# Side-chain replacements in a minibinder against RuvC

## The starting design

The starting design is a helical minibinder of 89 residues, modelled against bacterial crossover junction endodeoxyribonuclease RuvC, the enzyme that resolves Holliday junctions. Every structure and outcome here is a prediction, and none comes from measurement.

Target sequence: MRVIGIDPGTRHLGWGVVERHGSRVIHVAHGVVDVDTDGAFAARLVEIDDALCEVVAKHAPVAGAVETLFFAKDAQSAAKLGHARGVVLLRLSRAGVAVHEYAPALVKRTVVGRGAADKKQVAMVMTAVLGLKEPPRSDAADALAIAMTHLHVANFQAALAASGLPPPPPRRRARHPAGPETPGKGVGGLAAALRRAKG

Starting binder sequence: GEEEIEDFLYLVDRGVAEIFKGKPELLERFREKFGQLISIEDLREAVQNAKDLADYEGDPLSGLAVALFLLIVKVLNADPELFEYWFSQ

In silico complex, binder last:
Amino acid sequence: MRVIGIDPGTRHLGWGVVERHGSRVIHVAHGVVDVDTDGAFAARLVEIDDALCEVVAKHAPVAGAVETLFFAKDAQSAAKLGHARGVVLLRLSRAGVAVHEYAPALVKRTVVGRGAADKKQVAMVMTAVLGLKEPPRSDAADALAIAMTHLHVANFQAALAASGLPPPPPRRRARHPAGPETPGKGVGGLAAALRRAKG
Amino acid sequence: GEEEIEDFLYLVDRGVAEIFKGKPELLERFREKFGQLISIEDLREAVQNAKDLADYEGDPLSGLAVALFLLIVKVLNADPELFEYWFSQ
Repeated sequence: MRVIGIDPGTRHLGWGVVERHGSRVIHVAHGVVDVDTDGAFAARLVEIDDALCEVVAKHAPVAGAVETLFFAKDAQSAAKLGHARGVVLLRLSRAGVAVHEYAPALVKRTVVGRGAADKKQVAMVMTAVLGLKEPPRSDAADALAIAMTHLHVANFQAALAASGLPPPPPRRRARHPAGPETPGKGVGGLAAALRRAKG
Repeated sequence: GEEEIEDFLYLVDRGVAEIFKGKPELLERFREKFGQLISIEDLREAVQNAKDLADYEGDPLSGLAVALFLLIVKVLNADPELFEYWFSQ
């Protein structure tokens, strides 16, 4: 599975491409698109799209990963970032690349074990994990971390499927004639451990 | 309610057991740390996140996997050996 991660910014857009080969993750490429801040904002969006089109054509990822915008927050601050992010989503979608979104705290926790780690720490971890000769720029390091997060989530999703779990999340009353009851649905070892710890 | 929480715990346990199937001692260690570190409020938040992500993503399994993983990572961050094994898989 080859994944592109993107850290969209209005001045710098980080991108990173990684690939899972069995239990190993291989670095493919990374970079930063430096957007001309003296140009009109619409022209900056064109620069982002042109660069992404080239990167996606060259590396042919099957999935893309971006960080989630905070939904309830400052709409004005989010508007400019939202425009750059919208171009990213459109380009990936037109290229047939499935897009996945992850909370920033999850991204940092999956690569450095802390949700509040600074950008310098992320770059050092990406250098070590991916065997890079030198640390990437912080925007590219963040983009690589976003791509890595998707690989780990996808790996866990595959583990859930392999465990024989029923695919239906608790949603819609879809199948009543089959009966919902499975006697002895079984509470696993985590439920038992939780009961022991809590009393 | 509590039935949703029990279903969520069952799913977490099954997925975690698959990742740790080569290291049963680490699986039991994960279970112990989970019971010590994870609160009922953490579980309620994870269930709500799974519902919210399912509606947003349009793929309920993908949203569920993210919500479960968020909960799991809280435990992994408290134990370097569990963290290293998980992210080496």

Binder helix 4 runs through the middle of the interface. Its Phe69 sits among target Leu106, Thr110, His152, Val153 and Phe156, while its Leu68 and Ile72 also lean on that phenylalanine. Helix 1 lies along target Ala159 to Leu165 and joins helix 2 around target Leu190. Helix 3 reaches target Glu101, and helix 5 meets target Thr110, Gly113, His152 and Phe156.

Each variant is compared with the baseline, the best design so far, which at first is the starting design. Replacements always refer to binder residues.

## G15A

Gly15, in binder helix 1, only grazes target Phe156, Ala159 and Leu160. With alanine here, the variant ranks worse. It cannot be placed reliably on the target, so its contacts are unknown. The helices may approach too closely to admit even a methyl group, and the glycine stays.

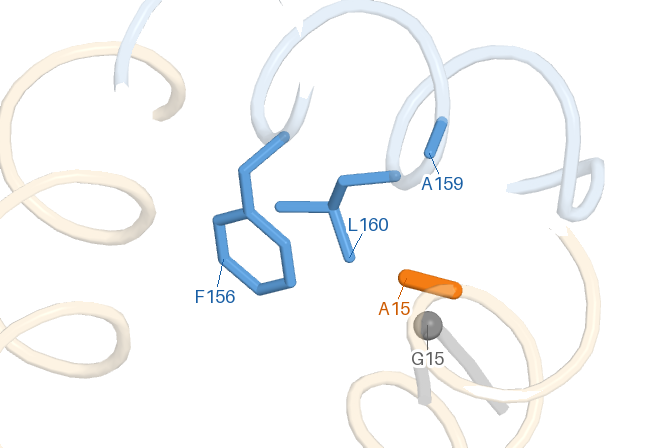
G15A beside target Phe156, Ala159 and Leu160, with the old side chain in gray, the new one in orange and target residues in blue. Each close-up shows one of several predicted models, with close polar atoms joined by dashes; the text goes by what most predictions agree on, which may be fewer bonds.

## L9K

Binder Leu9, also in helix 1, makes light contact with target Leu190 and Leu194. Replacing it with lysine leaves the ranking about the same. The lysine finds no lasting partner, the binder shifts, and its Val12 and Asp13 lose target Leu190. The leucine seems to contribute little, but lysine offers no gain and is not kept.

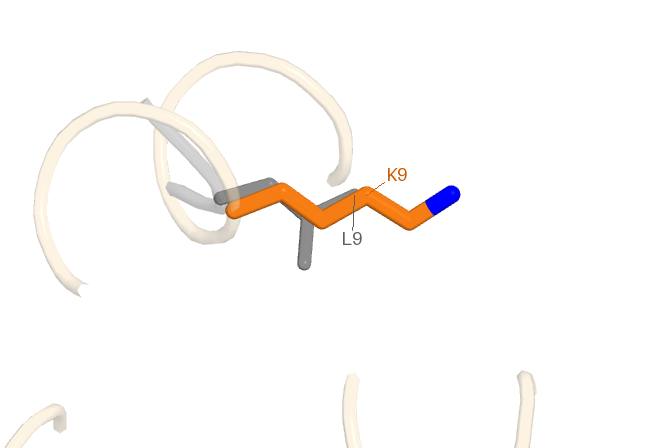
L9K, with the old binder laid onto the new pose and no target residue near enough to draw.

## E18F

Glu18 in helix 1 rests against target Ala159 and Ala162. A phenylalanine in its place is about equal by the score. The ring keeps both contacts and adds target Ser163, but these small residues probably offer little surface to bury. The baseline is unchanged.

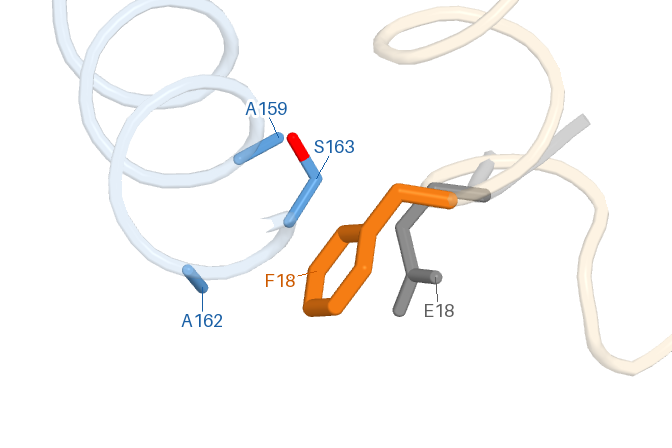
E18F with target Ala159, Ala162 and Ser163.

## F34E

In binder helix 2, Phe34 lies against target Leu190. Changing it to glutamate is expected to reduce affinity. No dependable binding arrangement emerges. A likely reason is that a carboxylate is costly to strip of water and gains nothing beside a leucine, so Phe34 remains.

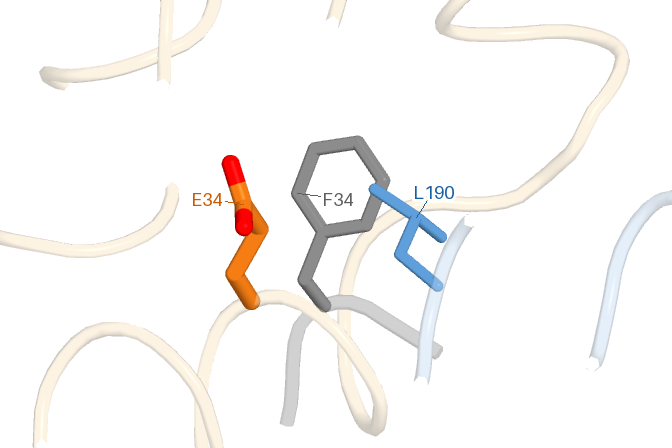
F34E next to target Leu190.

## I72A

Binder Ile72 presses on target Phe156 from helix 4. The alanine variant is inferior by the score and is set aside. Its position on the target is uncertain, but shortening the side chain plausibly leaves a gap against the aromatic ring.

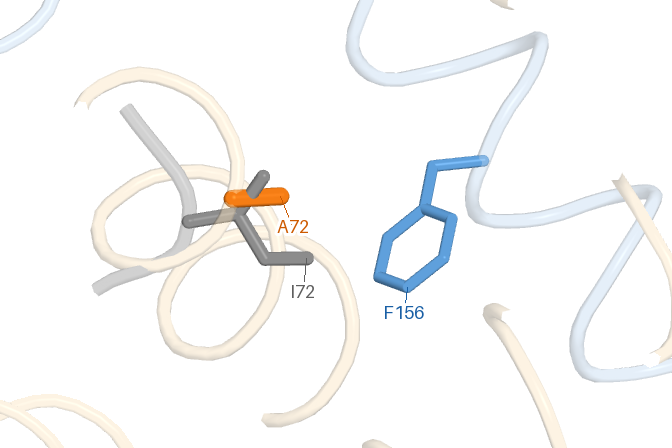
I72A next to target Phe156.

## F69V

Phe69, in the same helix, contacts target Leu106, Thr110, His152, Val153 and Phe156. With valine substituted, the design ranks about level with the baseline. Valine retains only target Val153 and Phe156, and the binder shifts, bringing its Val66 onto target Val153 while shedding some other contacts. Repacking may offset the loss, which suggests that a well-connected residue need not be irreplaceable. Phe69 is retained.

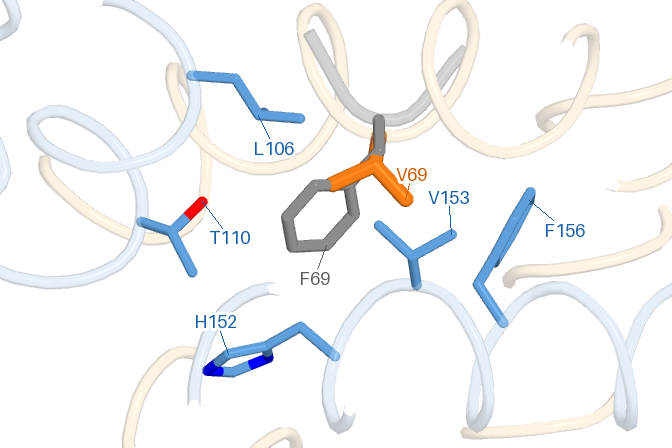
F69V among target Leu106, Thr110, His152, Val153 and Phe156.

## L68W

Leu68 of helix 4 sits against target Phe156 and Leu160. Tryptophan at this position ranks worse and is not adopted. The modelled complex is too uncertain to supply contacts, though the large indole ring may simply not fit between the helices.

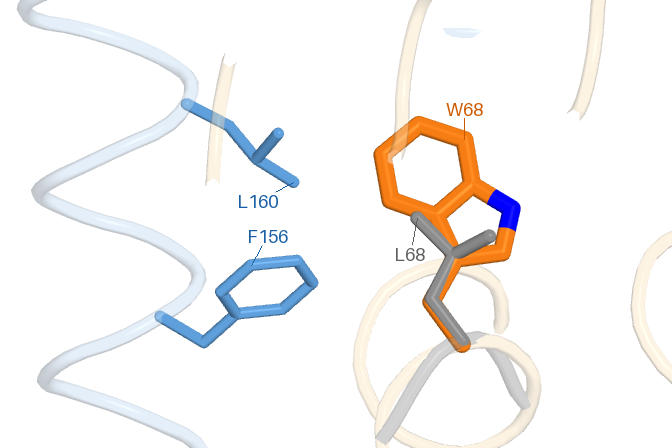
L68W with target Phe156 and Leu160.

## R14Y

Binder Arg14, in helix 1, hydrogen-bonds to the backbone of target Ser163 and lies against that residue and Leu165. A tyrosine replacement is predicted to reduce affinity. The variant has no trustworthy pose. A rigid, neutral ring may be a poor substitute for a flexible, positive side chain here, and the arginine stays.

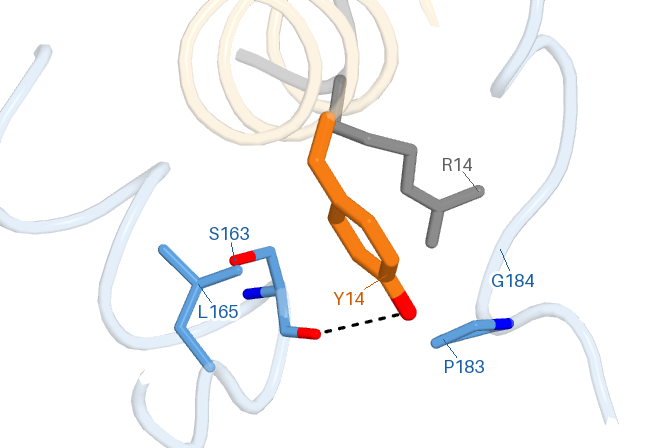
R14Y with target Ser163, Leu165, Pro183 and Gly184.

## R31M

Arg31 in helix 2 touches target Gly189 and Leu190. Methionine makes no clear difference to the ranking. It contacts target Val187 and Leu190, while binder Phe30 loses Leu190 and binder Ile38 loses its backbone hydrogen bond to target Lys198. Gains and losses may cancel, and the baseline stands.

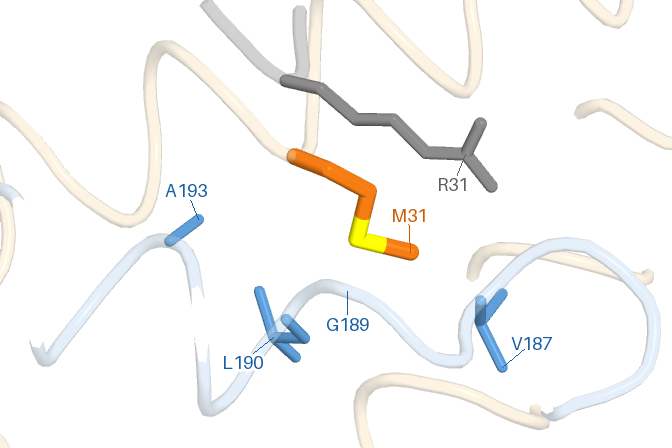
R31M with target Val187, Gly189, Leu190 and Ala193.

## S62H

Ser62, in binder helix 4, scarcely reaches target His100 and Gln157. The histidine variant ranks far better. Its ring settles against target His100 and Tyr102 and forms a hydrogen bond with the tyrosine. Elsewhere, binder Asp52 and Tyr56 meet target Phe70, and binder Asn77 bonds to the backbone of target Arg109.

Histidine is both aromatic and polar, so it probably fills space that serine leaves open while satisfying a hydrogen-bonding partner. S62H joins the baseline.

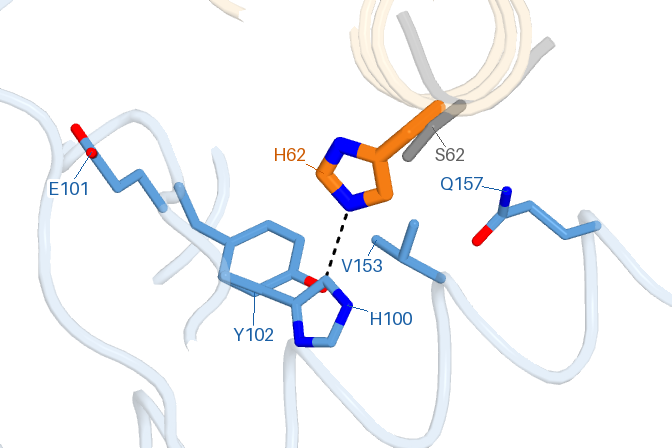
S62H with target His100, Glu101, Tyr102, Val153 and Gln157.

## A65F

One turn along the helix, binder Ala65 faces target Gln157. Phenylalanine here is far inferior to the S62H baseline by the score. The ring reaches target Leu160 as well as Gln157, but the backbone hydrogen bonds from binder Gly35 and Ile38 to target Lys198 disappear. The extra bulk may wedge the surfaces apart, so the alanine is kept.

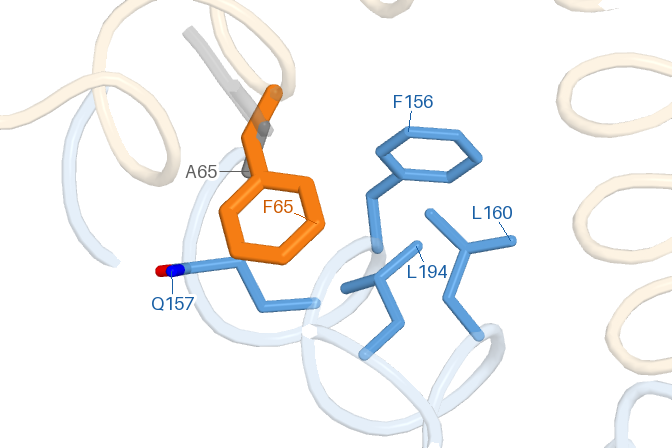
A65F with target Phe156, Gln157, Leu160 and Leu194.

## L68H

This variant puts histidine in place of binder Leu68, the neighbor of target Phe156 and Leu160. It ranks worse and is dropped. Histidine touches the same residues, while binder Asp52 and Tyr56 lose target Phe70. A rigid, polar ring probably sits poorly in a tight, nonpolar space.

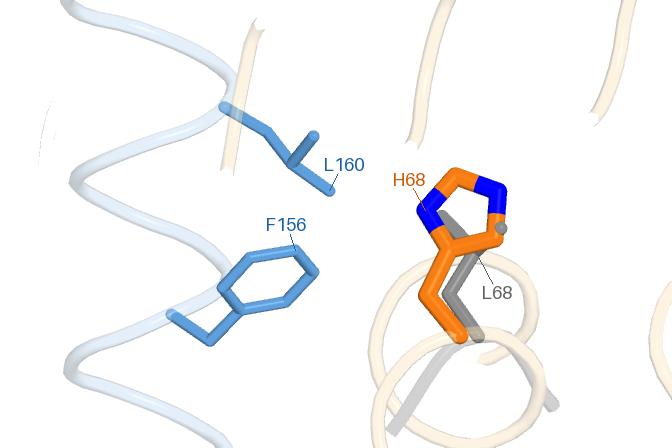
L68H with target Phe156 and Leu160.

## F83R

Binder Phe83, in helix 5, rests on target Gly113. Replacing it with arginine is expected to enhance affinity. The arginine hydrogen-bonds to the backbone of target Arg109, Thr110 and Val111, although a few contacts elsewhere lapse.

These target residues lie at the end of a helix, where backbone carbonyls often lack partners and favor a positive donor. That likely explains the gain. The baseline now carries S62H and F83R.

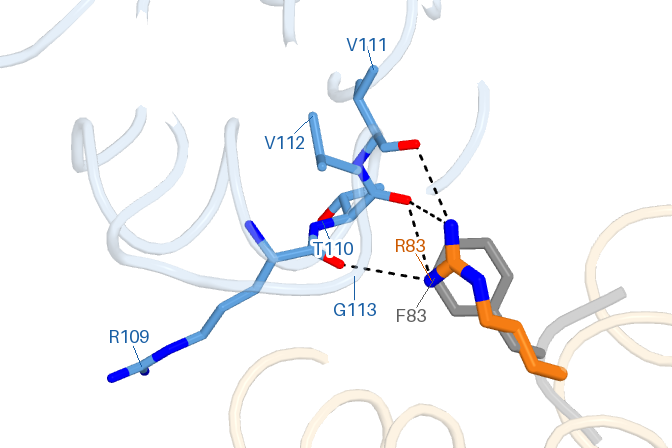
F83R with target Arg109, Thr110, Val111, Val112 and Gly113.

## L68G

Here glycine replaces binder Leu68, removing the side chain that meets target Phe156 and Leu160. The variant is superior by the score. Glycine only brushes Phe156, but binder Asp13 gains contact with target Gly189 and a hydrogen bond to the backbone of target Leu190. Binder Gly35 also recovers its bond to target Lys198.

Glycine usually destabilizes a helix. Taken with the tryptophan and histidine results on earlier baselines, however, this outcome suggests a crowded position, where less bulk lets other parts of the binder settle. L68G is carried forward.

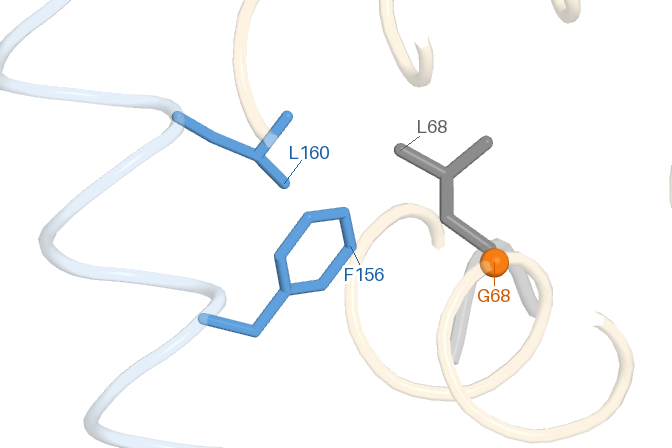
L68G with target Phe156 and Leu160.

## S39N

Ser39 lies in the binder loop between helices 2 and 3, just within reach of target Lys198. With asparagine, predicted affinity is essentially unchanged. The new side chain is equally marginal, and although binder Leu9 and Phe34 gain contact with target Leu194, this brings no evident benefit. The serine remains.

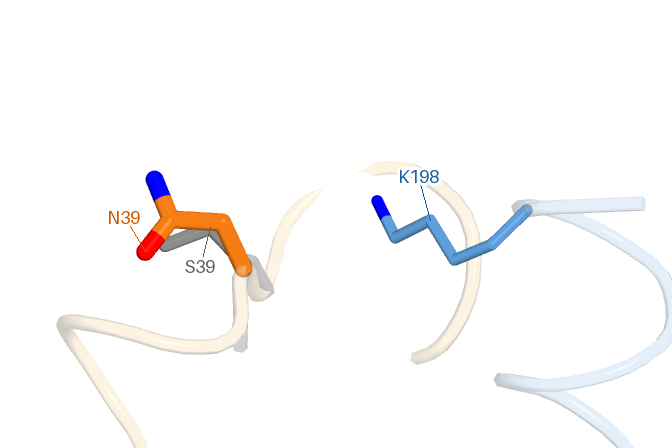
S39N near target Lys198.

## L11Y

Leu11 in helix 1 leans on Leu165 in a target loop. The tyrosine variant ranks on a par with the baseline. It keeps the same partner, suggesting that either side chain supplies enough nonpolar surface. The replacement is not kept.

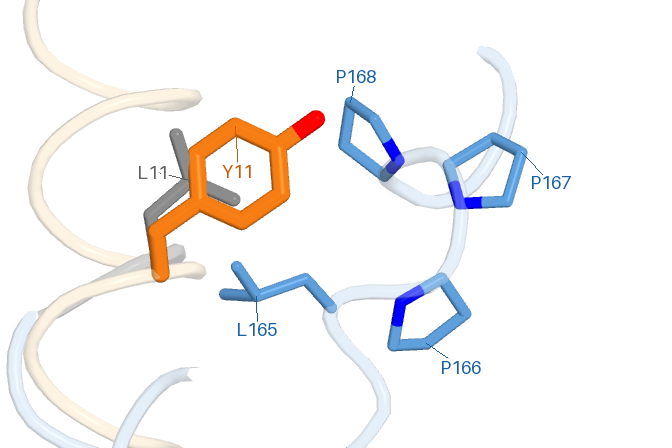
L11Y with target Leu165, Pro166, Pro167 and Pro168.

## R14K

In the current baseline, binder Arg14 touches target Ser163 and hydrogen-bonds to its backbone. Lysine is comparable by the score. It loses that bond and hardly contacts the serine, while binder Asp7 gains a salt bridge to target Lys185. Given the tyrosine result, flexibility or positive charge may matter more than the bond itself, though the new bridge could also compensate. Arg14 stays.

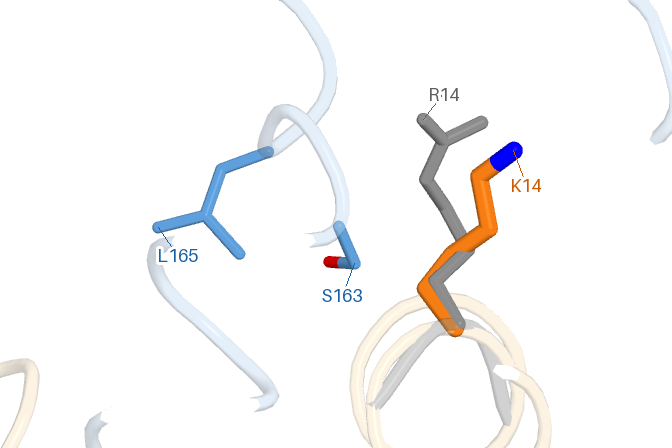
R14K with target Ser163 and Leu165.

## The final design

The best design combines S62H, F83R and L68G. It ranks far better than the start, and its interface is predicted with confidence.

Final binder sequence: GEEEIEDFLYLVDRGVAEIFKGKPELLERFREKFGQLISIEDLREAVQNAKDLADYEGDPLHGLAVAGFLLIVKVLNADPELREYWFSQ

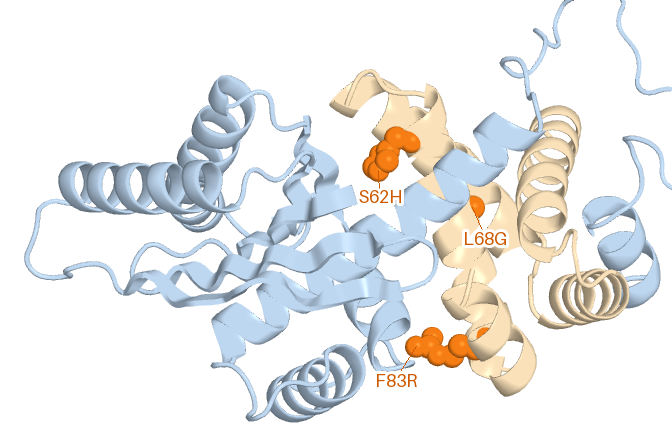
The whole final complex, with the target in pale blue, the binder in pale orange and the S62H, L68G and F83R replacements as orange spheres.

## What this target wants from a binder

The predictions favor a close-fitting helix 4 supported by well-placed polar groups. Binder position 62 benefits most, from a histidine that lies against target His100 and Tyr102 and hydrogen-bonds to the tyrosine. At binder position 83, they favor an arginine that bonds to the target backbone around Thr110 and Val111.

Facing the target helix from Phe156 to Leu160, small residues are preferred: glycine at binder positions 15 and 68, and alanine at 65. Rings at 65 or 68 are best avoided, as is even alanine at 15. Smaller is not better everywhere, however. The predictions favor substantial nonpolar side chains at binder Ile72, against target Phe156, and binder Phe34, against target Leu190, and they penalize alanine at the former and glutamate at the latter.

Binder position 14 accepts arginine or lysine but fares worse with tyrosine. Positions 9, 11, 18, 31, 39 and 69 each tolerate the one replacement tried, without predicted gain. Across this interface, the fit and chemistry of a side chain appear to be better guides than the number of residues it touches.